Designing a minibinder against an OmpR/PhoB-type domain-containing protein

The target is an OmpR/PhoB-type domain-containing protein from Alphaproteobacteria.

Target sequence: MNDKKNILLCLGNEVLESEIQTLINQTENFNAQILHDEDKFQEVFKDEKYDCLIGDSSVIDLIALIDTKYFVKYDFKIPVYLISGNEISISDKVFSNFIFYRIKIPIVFKEFIISINNNFQILLNKKNKKVFIGNLIFFPHLKIIIYKDNLDKVIKLTDKESAIIEYLSMEENFLVPKNVLLKEVWGYNKSIDTHTLETHIYKIRKKIEIDYKKPVYLTNEEGGYKLNFSLV

Starting binder sequence: MLKAFFKNPNKTATFYYKGPGEDDKGKKFKLRVLSSPKNPNKPTLAKIELEDGNHIFVSPDDYDDIDEDVVAEALKKYFGISLEDLQ

The two are predicted to dock like this:
């Protein structure tokens, strides 16, 4: 159907811009549209119409105007490809919803398109990382859990809660002693003891278990903790 | 000489590689130096089309115009091709 990725193209060099658009639109995987209207630029990523931006130094001030509240999905950052012969300084504070890639001049078009495609594959793999824990779906990058049978209920996790679940979810770590889990999540901080871990386990159970007094997803086993992946 | 070509932008020229590599002998590329219609005497892009369908774009960075030396440097740096090896 419409499986192509949509590229927003905004370059100060109008001749280069037109030539790149023509070549991109000949590809099987990408479409490019040119936009220079400042007012329209602010809403350009509303409703996920575009998957990335190709620009140069002339676009930096326009990118700063983009209304990021339209990034309301649980998606990863928007790629921005900056064509420049010189390095461009990008403030993480202002552009936190974007990932920047520099494209050097001269532009070798086949290598440019291959790079864009590879970066989308990397970002797709990160976005699709999820862990099935019985009737639960854990999204480590979002620090949330949802139920397979009730996708509208979203359980938010703290940094430490998510780190505990993520460590226990690794295939080789299905049963982890308390001291190992404490070390891996809090590091070598000797002021942190097993009571801190137990408090976090209690909070996780209150969030994910049907009855936190009779846990089925996160259980005690032989001096440690275990996630039960195959409850059904 | 390529200098005369750069004085008349929007024309396409074909060049043939005659250099030392046996596998590269007889290869060609097309060169076009482009300007905006509103400023036709100021070239802002060199487009190099290779036989395999790949395209190389060279635009000015800190320079006013694209000339033979900028294109020659790009050919040498990225493809090992010098102007001496062309026909």
């Amino acid at each position: 159907m419409n499986d192509k990725k949509n590229i927003l193209l905004c370059l100060g060099n109008e001749v280069l811009e037109s030539e790149i658009q023509t070549l991109i639109n000949q590809t099987e995987n990408f479409n490019a549209q040119i936009l220079h209207d400042e007012d329209k630029f602010q809403e350009v990523f509303k409703d996920e119409k575009y998957d990335c931006l190709i620009g140069d130094s002339s676009v930096i001030d326009l990118i700063a105007l983009i209304d990021t509240k339209y990034f309301v999905k649980y998606d990863f950052k928007i790629p921005v490809y900056l064509i420049s012969g010189n390095e461009i300084s990008i403030s993480d504070k202002v552009f936190s919803n974007f990932i920047f890639y520099r494209i050097k001049i001269p532009i070798v078009f086949k290598e440019f398109i291959i790079s864009i495609n590879n970066n989308f594959q990397i970002l797709l793999n990160k976005k699709n990382k999820k862990v099935f824990i019985g009737n639960l779906i854990f999204f480590p990058h979002l620090k949330i859990i949802i139920y397979k049978d009730n996708l509208d209920k979203v359980i938010k996790l703290t940094d430490k809660e998510s780190a505990i679940i993520e460590y226990l979810s690794m295939e080789e770590n299905f049963l982890v002693p308390k001291n190992v889990l404490l070390k891996e999540v809090w590091g070598y901080n000797k002021s942190i003891d097993t009571h801190t871990l137990e408090t976090h386990i209690y909070k996780i159970r209150k969030k994910i278990e049907i009855d936190y007094k009779k846990p089925v997803y996160l259980t005690n086993e032989e001096g440690g903790y275990k996630l039960n992946f195959s409850l059904v | 000489m390529l200098k005369a070509f750069f004085k008349n932008p929007n024309k396409t020229a074909t060049f043939y590689y005659k250099g030392p590599g046996e596998d590269d002998k007889g290869k060609k590329f097309k060169l076009r130096v482009l300007s905006s219609p509103k400023n036709p005497n100021k070239p802002t892009l060199a487009k190099i089309e290779l036989e395999d369908g790949n395209h190389i774009f060279v635009s000015p960075d800190d320079y006013d115009d694209i000339d033979e030396d900028v294109v020659a440097e790009a050919l040498k740096k990225y493809f090992g091709i010098s102007l001496e090896d062309l026909q």

All binding outcomes are predictions drawn from computed structures of the binder with its target, and neither the structures nor the outcomes are measured.

1. With the starting design as the template, the first candidate changes histidine 55 to isoleucine in the binder's fourth strand. Predicted affinity stays about the same. Both residues rest against target Leu23 and form a backbone-to-backbone hydrogen bond with target Phe109, although nearby binder Phe57 loses its contact with that phenylalanine. A main-chain bond needs no particular side chain, which may explain the tolerance. The template keeps His55.

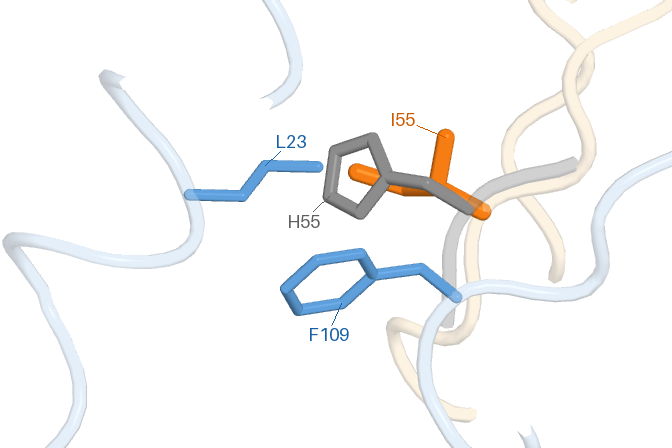
Histidine 55 to isoleucine beside target Leu23 and Phe109, with the old side chain in gray, the new one in orange and target residues in blue. Each close-up shows one of several predicted models, with close polar atoms joined by dashes; a bond that most other predictions lack is treated as absent in the text.

2. Changing aspartate 62 to serine, in a binder loop, leaves the modelled interaction essentially as it was. Neither residue makes a lasting contact with the target, so the negative charge appears to contribute little. Elsewhere, binder Ser36 gains packing against target Glu14, without evident benefit. The mutation is not kept.

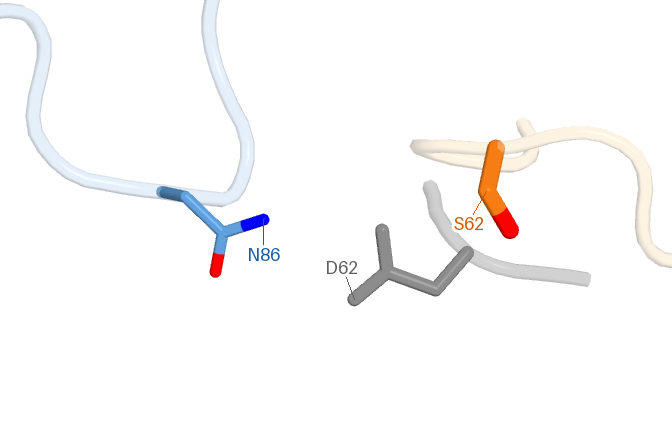
Aspartate 62 to serine, shown with target Asn86.

3. This candidate changes tyrosine 78 to methionine in the binder's second helix, and is expected to bind about as well as the template. Tyrosine lies against target Pro106, while the flexible methionine reaches both Pro106 and Val108. Binder Ile56 also picks up target Val108. Either side chain seems able to cover this nonpolar patch, and Tyr78 stays.

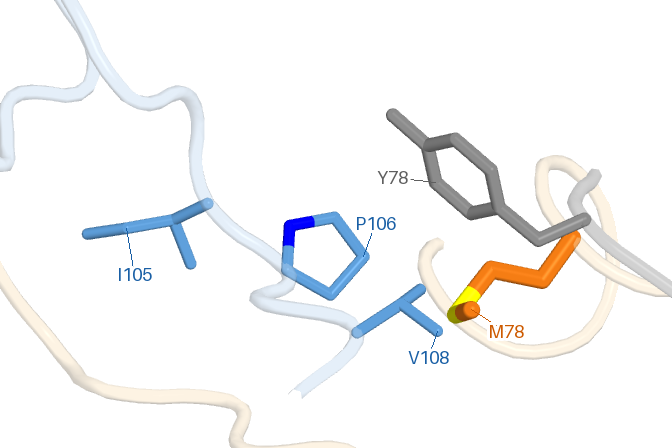
Tyrosine 78 to methionine, with target Ile105, Pro106 and Val108.

4. Two mutations come together in the binder's fourth strand, histidine 55 to leucine and phenylalanine 57 to glutamate. Predicted affinity decreases sharply. In the template, His55 touches target Leu23, and Phe57 sits among target Leu16, Glu19, Leu23 and Phe109. The candidate cannot be placed reliably on the target, so its contacts are unknown. A plausible cause is that glutamate brings a negative charge into a largely hydrophobic site, beside the like-charged target Glu19. The earlier tolerance of isoleucine at position 55 also points toward the glutamate, but neither mutation is tested alone. Both are discarded.

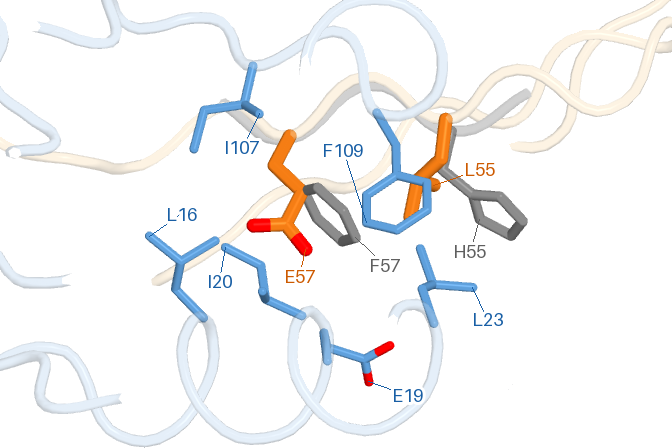
Histidine 55 to leucine and phenylalanine 57 to glutamate, overlaid on the template's pose, with target Leu16, Glu19, Ile20, Leu23, Ile107 and Phe109.

5. Threonine 44 to methionine, in the binder's third strand, is paired with aspartate 61 to leucine, in a loop. Together they make little difference to predicted binding. Met44 preserves the backbone hydrogen bond to target Asn13 and adds packing against Asn13 and Val15. Position 61 trades target Gly85 for Ile105. Binder Ile56 gains target Val108, while binder Lys47 stops packing against target Glu19. Extra nonpolar contacts evidently do not guarantee a gain, and the template is unchanged.

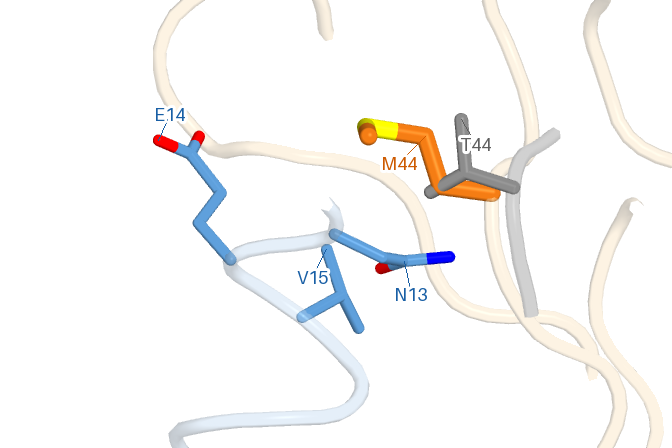
Threonine 44 to methionine, with target Asn13, Glu14 and Val15.

6. The mutation of serine 59 to glycine, in the loop after the binder's fourth strand, is predicted to be roughly neutral. Serine only grazes target Asn13, Leu16 and Ile105, and glycine holds no consistent contact. Binder Leu45 also loses target Glu19, and binder Asp61 loses target Gly85. The serine side chain probably offers too little for its removal to matter. Glycine is not adopted.

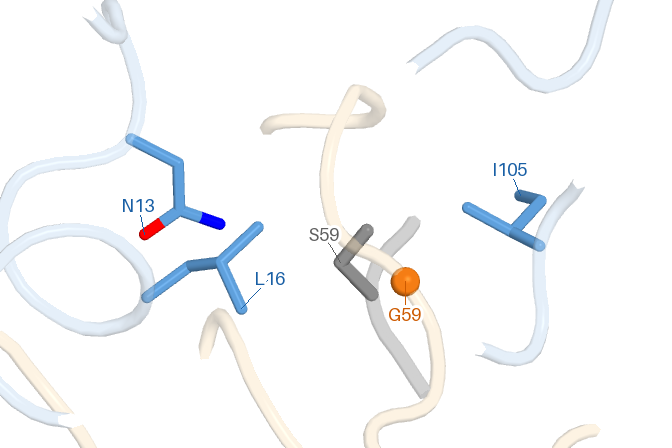
Serine 59 to glycine, with target Asn13, Leu16 and Ile105.

7. With aspartate 61 to serine in the same loop, predicted affinity holds steady. Aspartate leans on target Gly85, whereas serine has no stable partner, and binder Ile56 gains contact with target Val108. As in the leucine-bearing candidate, the packing against target Gly85 looks dispensable. The template retains Asp61.

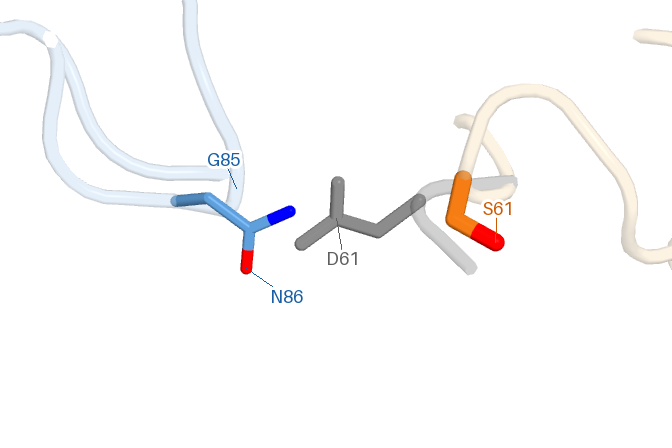
Aspartate 61 to serine, with target Gly85 and Asn86.

8. Next comes serine 35 to aspartate, in the loop after the binder's second strand. The modelled interaction is about as strong as before. Both residues merely brush target Val15, so the new charge probably has little to act on. Binder Ser36 loses its hydrogen bond to target Glu14, while binder Thr44 gains packing against target Val15. Ser35 remains.

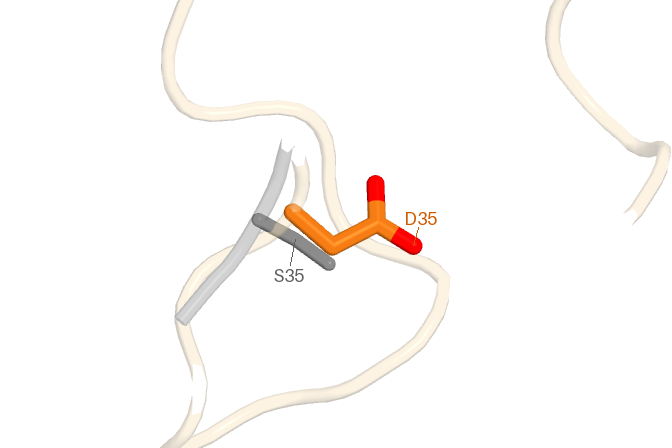
Serine 35 to aspartate, with no target residue near enough to be drawn.

9. This candidate combines lysine 18 to glutamate, in the binder's first strand, with alanine 74 to threonine, in its second helix. Predicted affinity increases. Position 18 has no persistent target contact in either form, and position 74 only skims target Pro106 before and after. Elsewhere, binder Ser36 and Ile56 gain packing against target Glu14 and Val108, respectively, while binder Phe57 and Asp61 lose it against target Phe109 and Gly85. These shifts also occur in neutral candidates, so the contacts do not explain the gain, and neither mutation can be credited alone. Both enter the new template.

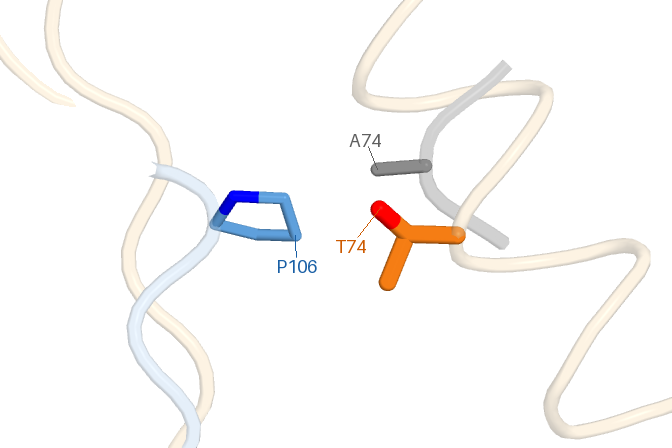
Alanine 74 to threonine, with target Pro106.

10. Changing asparagine 54 to serine, in the binder's fourth strand, is predicted to weaken binding. Asparagine lies along target Lys110 and hydrogen-bonds to its backbone, but serine hardly reaches it. Binder Asp52 loses its own backbone hydrogen bond to that lysine as well. Binder Tyr63 gains contacts with target Gly12 and Asn13 and a hydrogen bond to target Asp56, which apparently do not compensate. The longer amide side chain seems to secure this end of the strand, and Asn54 stays.

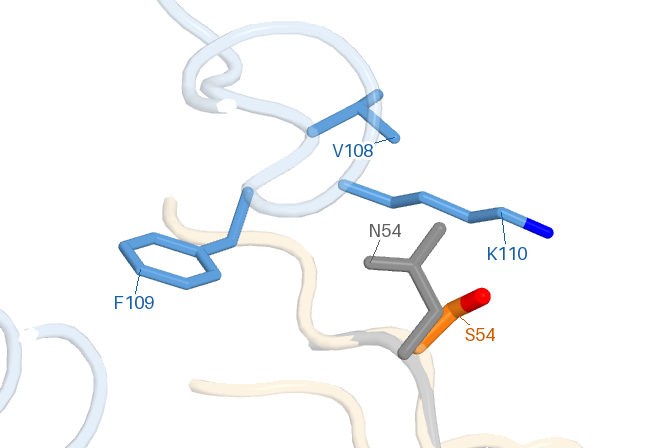
Asparagine 54 to serine, with target Val108, Phe109 and Lys110.

11. In the adjoining binder loop, the mutation is aspartate 52 to asparagine. The modelled interaction gets weaker. The backbone hydrogen bond to target Lys110 survives, while binder Ala13 gains target Val15 and binder Ser36 stops packing against target Glu14. These contacts offer no clear explanation. Since the two side chains are similar in shape but differ in charge, one possibility is a lost attraction to the positive target lysine. The template keeps Asp52.

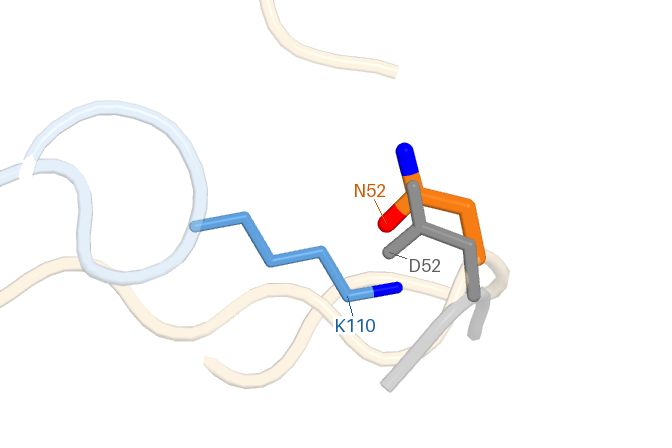
Aspartate 52 to asparagine, with target Lys110.

12. Histidine 55 to isoleucine is now tried on the template carrying Glu18 and Thr74. Again, predicted affinity barely moves. The contact with target Leu23 and the main-chain bond to target Phe109 persist, though binder Phe57 loses packing against target Ile107. The same result in two backgrounds suggests that the histidine ring is not essential, but isoleucine is not carried forward.

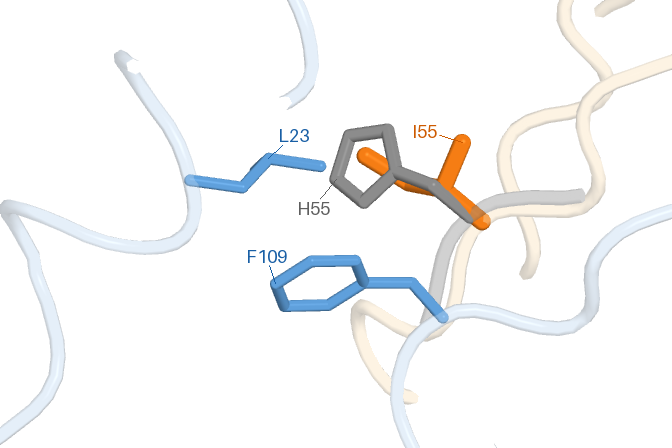
Histidine 55 to isoleucine, with target Leu23 and Phe109.

13. The candidate changing serine 59 to proline, just past the binder's fourth strand, is expected to be a stronger binder. Where serine makes only glancing contacts, proline settles against target Leu16 and Ile105, and binder Phe57 regains target Phe109. Proline's nonpolar ring likely fills space that neither serine nor glycine covers, and its restricted backbone may also steady the loop. A position that tolerates losing its side chain can thus still have something to gain. Pro59 joins the template.

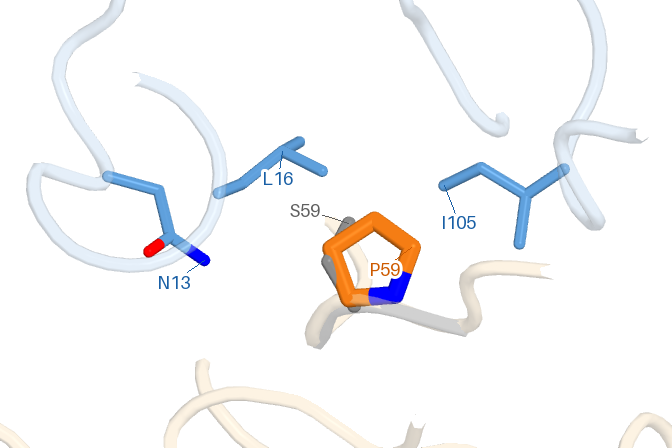
Serine 59 to proline, with target Asn13, Leu16 and Ile105.

14. Changing valine 70 to leucine, in the binder's second helix, is predicted to strengthen binding. Valine touches target Pro106, whereas the longer leucine reaches target Ile105. Binder Thr74 now rests on target Pro106, keeping it covered, and binder Tyr63 gains contact with target Gly12. The gain may come from fuller coverage of this hydrophobic target loop, perhaps helped by leucine's greater preference for helices. Leu70 is carried forward.

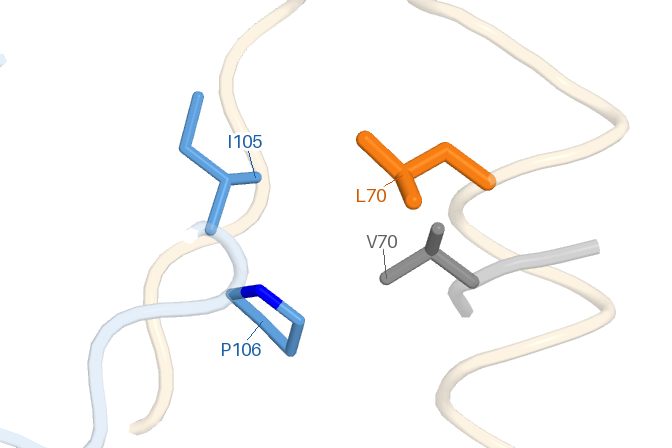
Valine 70 to leucine, with target Ile105 and Pro106.

15. The mutation of phenylalanine 57 to tyrosine adds a hydroxyl to a ring in the binder's fourth strand. The modelled interaction gets much weaker. In the template, Phe57 nestles among target Leu16, Glu19, Ile20, Leu23, Ile107 and Phe109. Tyrosine keeps the main-chain bond to target Ile107 and gains a hydrogen bond to target Glu19, but no longer packs against Ile20, Ile107 or Phe109. Binder Ile56 and Tyr63 also lose target Pro106 and Gly12, respectively. Accommodating the polar hydroxyl probably spoils the ring's hydrophobic fit, at a cost the new bond cannot repay. This agrees with the candidate carrying glutamate here, and Phe57 stays.

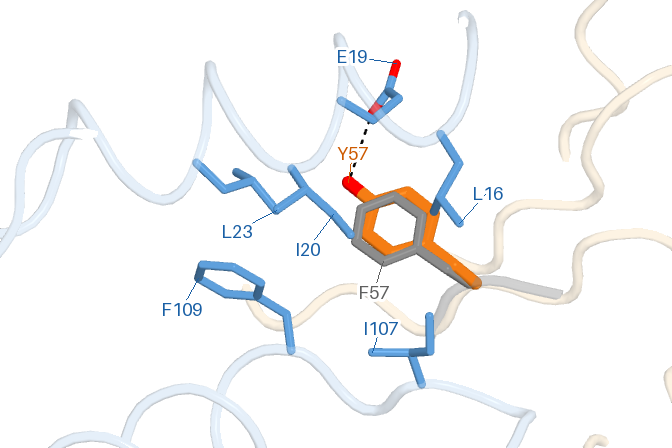
Phenylalanine 57 to tyrosine, with target Leu16, Glu19, Ile20, Leu23, Ile107 and Phe109.

The best design is candidate 14, which carries lysine 18 to glutamate, serine 59 to proline, valine 70 to leucine and alanine 74 to threonine. It is expected to be a much stronger binder than the starting design, and its interface is modelled with confidence.

Final binder sequence: MLKAFFKNPNKTATFYYEGPGEDDKGKKFKLRVLSSPKNPNKPTLAKIELEDGNHIFVPPDDYDDIDEDLVAETLKKYFGISLEDLQ

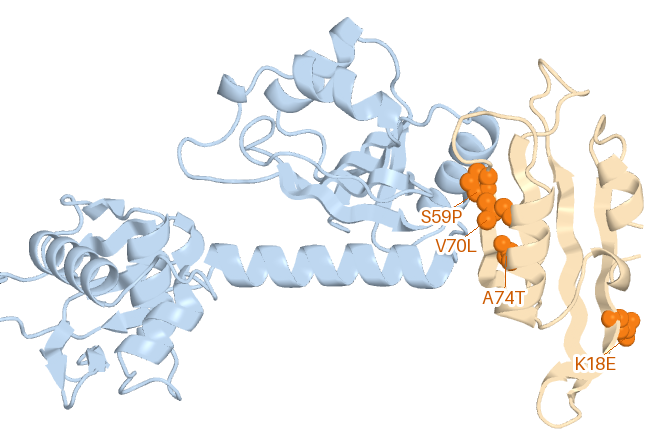
The whole final complex, with the target in pale blue, the binder in pale orange and the side chains that differ from the start as orange spheres.

For this target, the predictions favor a binder strand whose backbone pairs with target Ile107 and Phe109, with phenylalanine at position 57 filling the hydrophobic site between those residues and target Leu16, Ile20 and Leu23. At one end of the strand, they prefer aspartate at 52 and asparagine at 54, both engaging target Lys110. At the other, they favor nonpolar packing, with proline at 59 against target Leu16 and Ile105, joined by leucine at 70 on Ile105. Binder Glu18 and Thr74 are supported only as a pair.

Around this core, binder Ile56, Thr74 and Tyr78 cover target Pro106, binder Leu34 and Leu45 meet target Val15, and binder Lys47 forms a salt bridge with target Glu19. Binder Tyr63 hydrogen-bonds to target Asp56 and Ser58. Binder positions 35, 44, 61, 62 and 78 accept the substitutions tried without predicted gain, as does 55 with isoleucine. The predictions argue against shortening binder Asn54 to serine, neutralizing binder Asp52 and, above all, placing a polar or charged group at position 57, even one that makes a new hydrogen bond.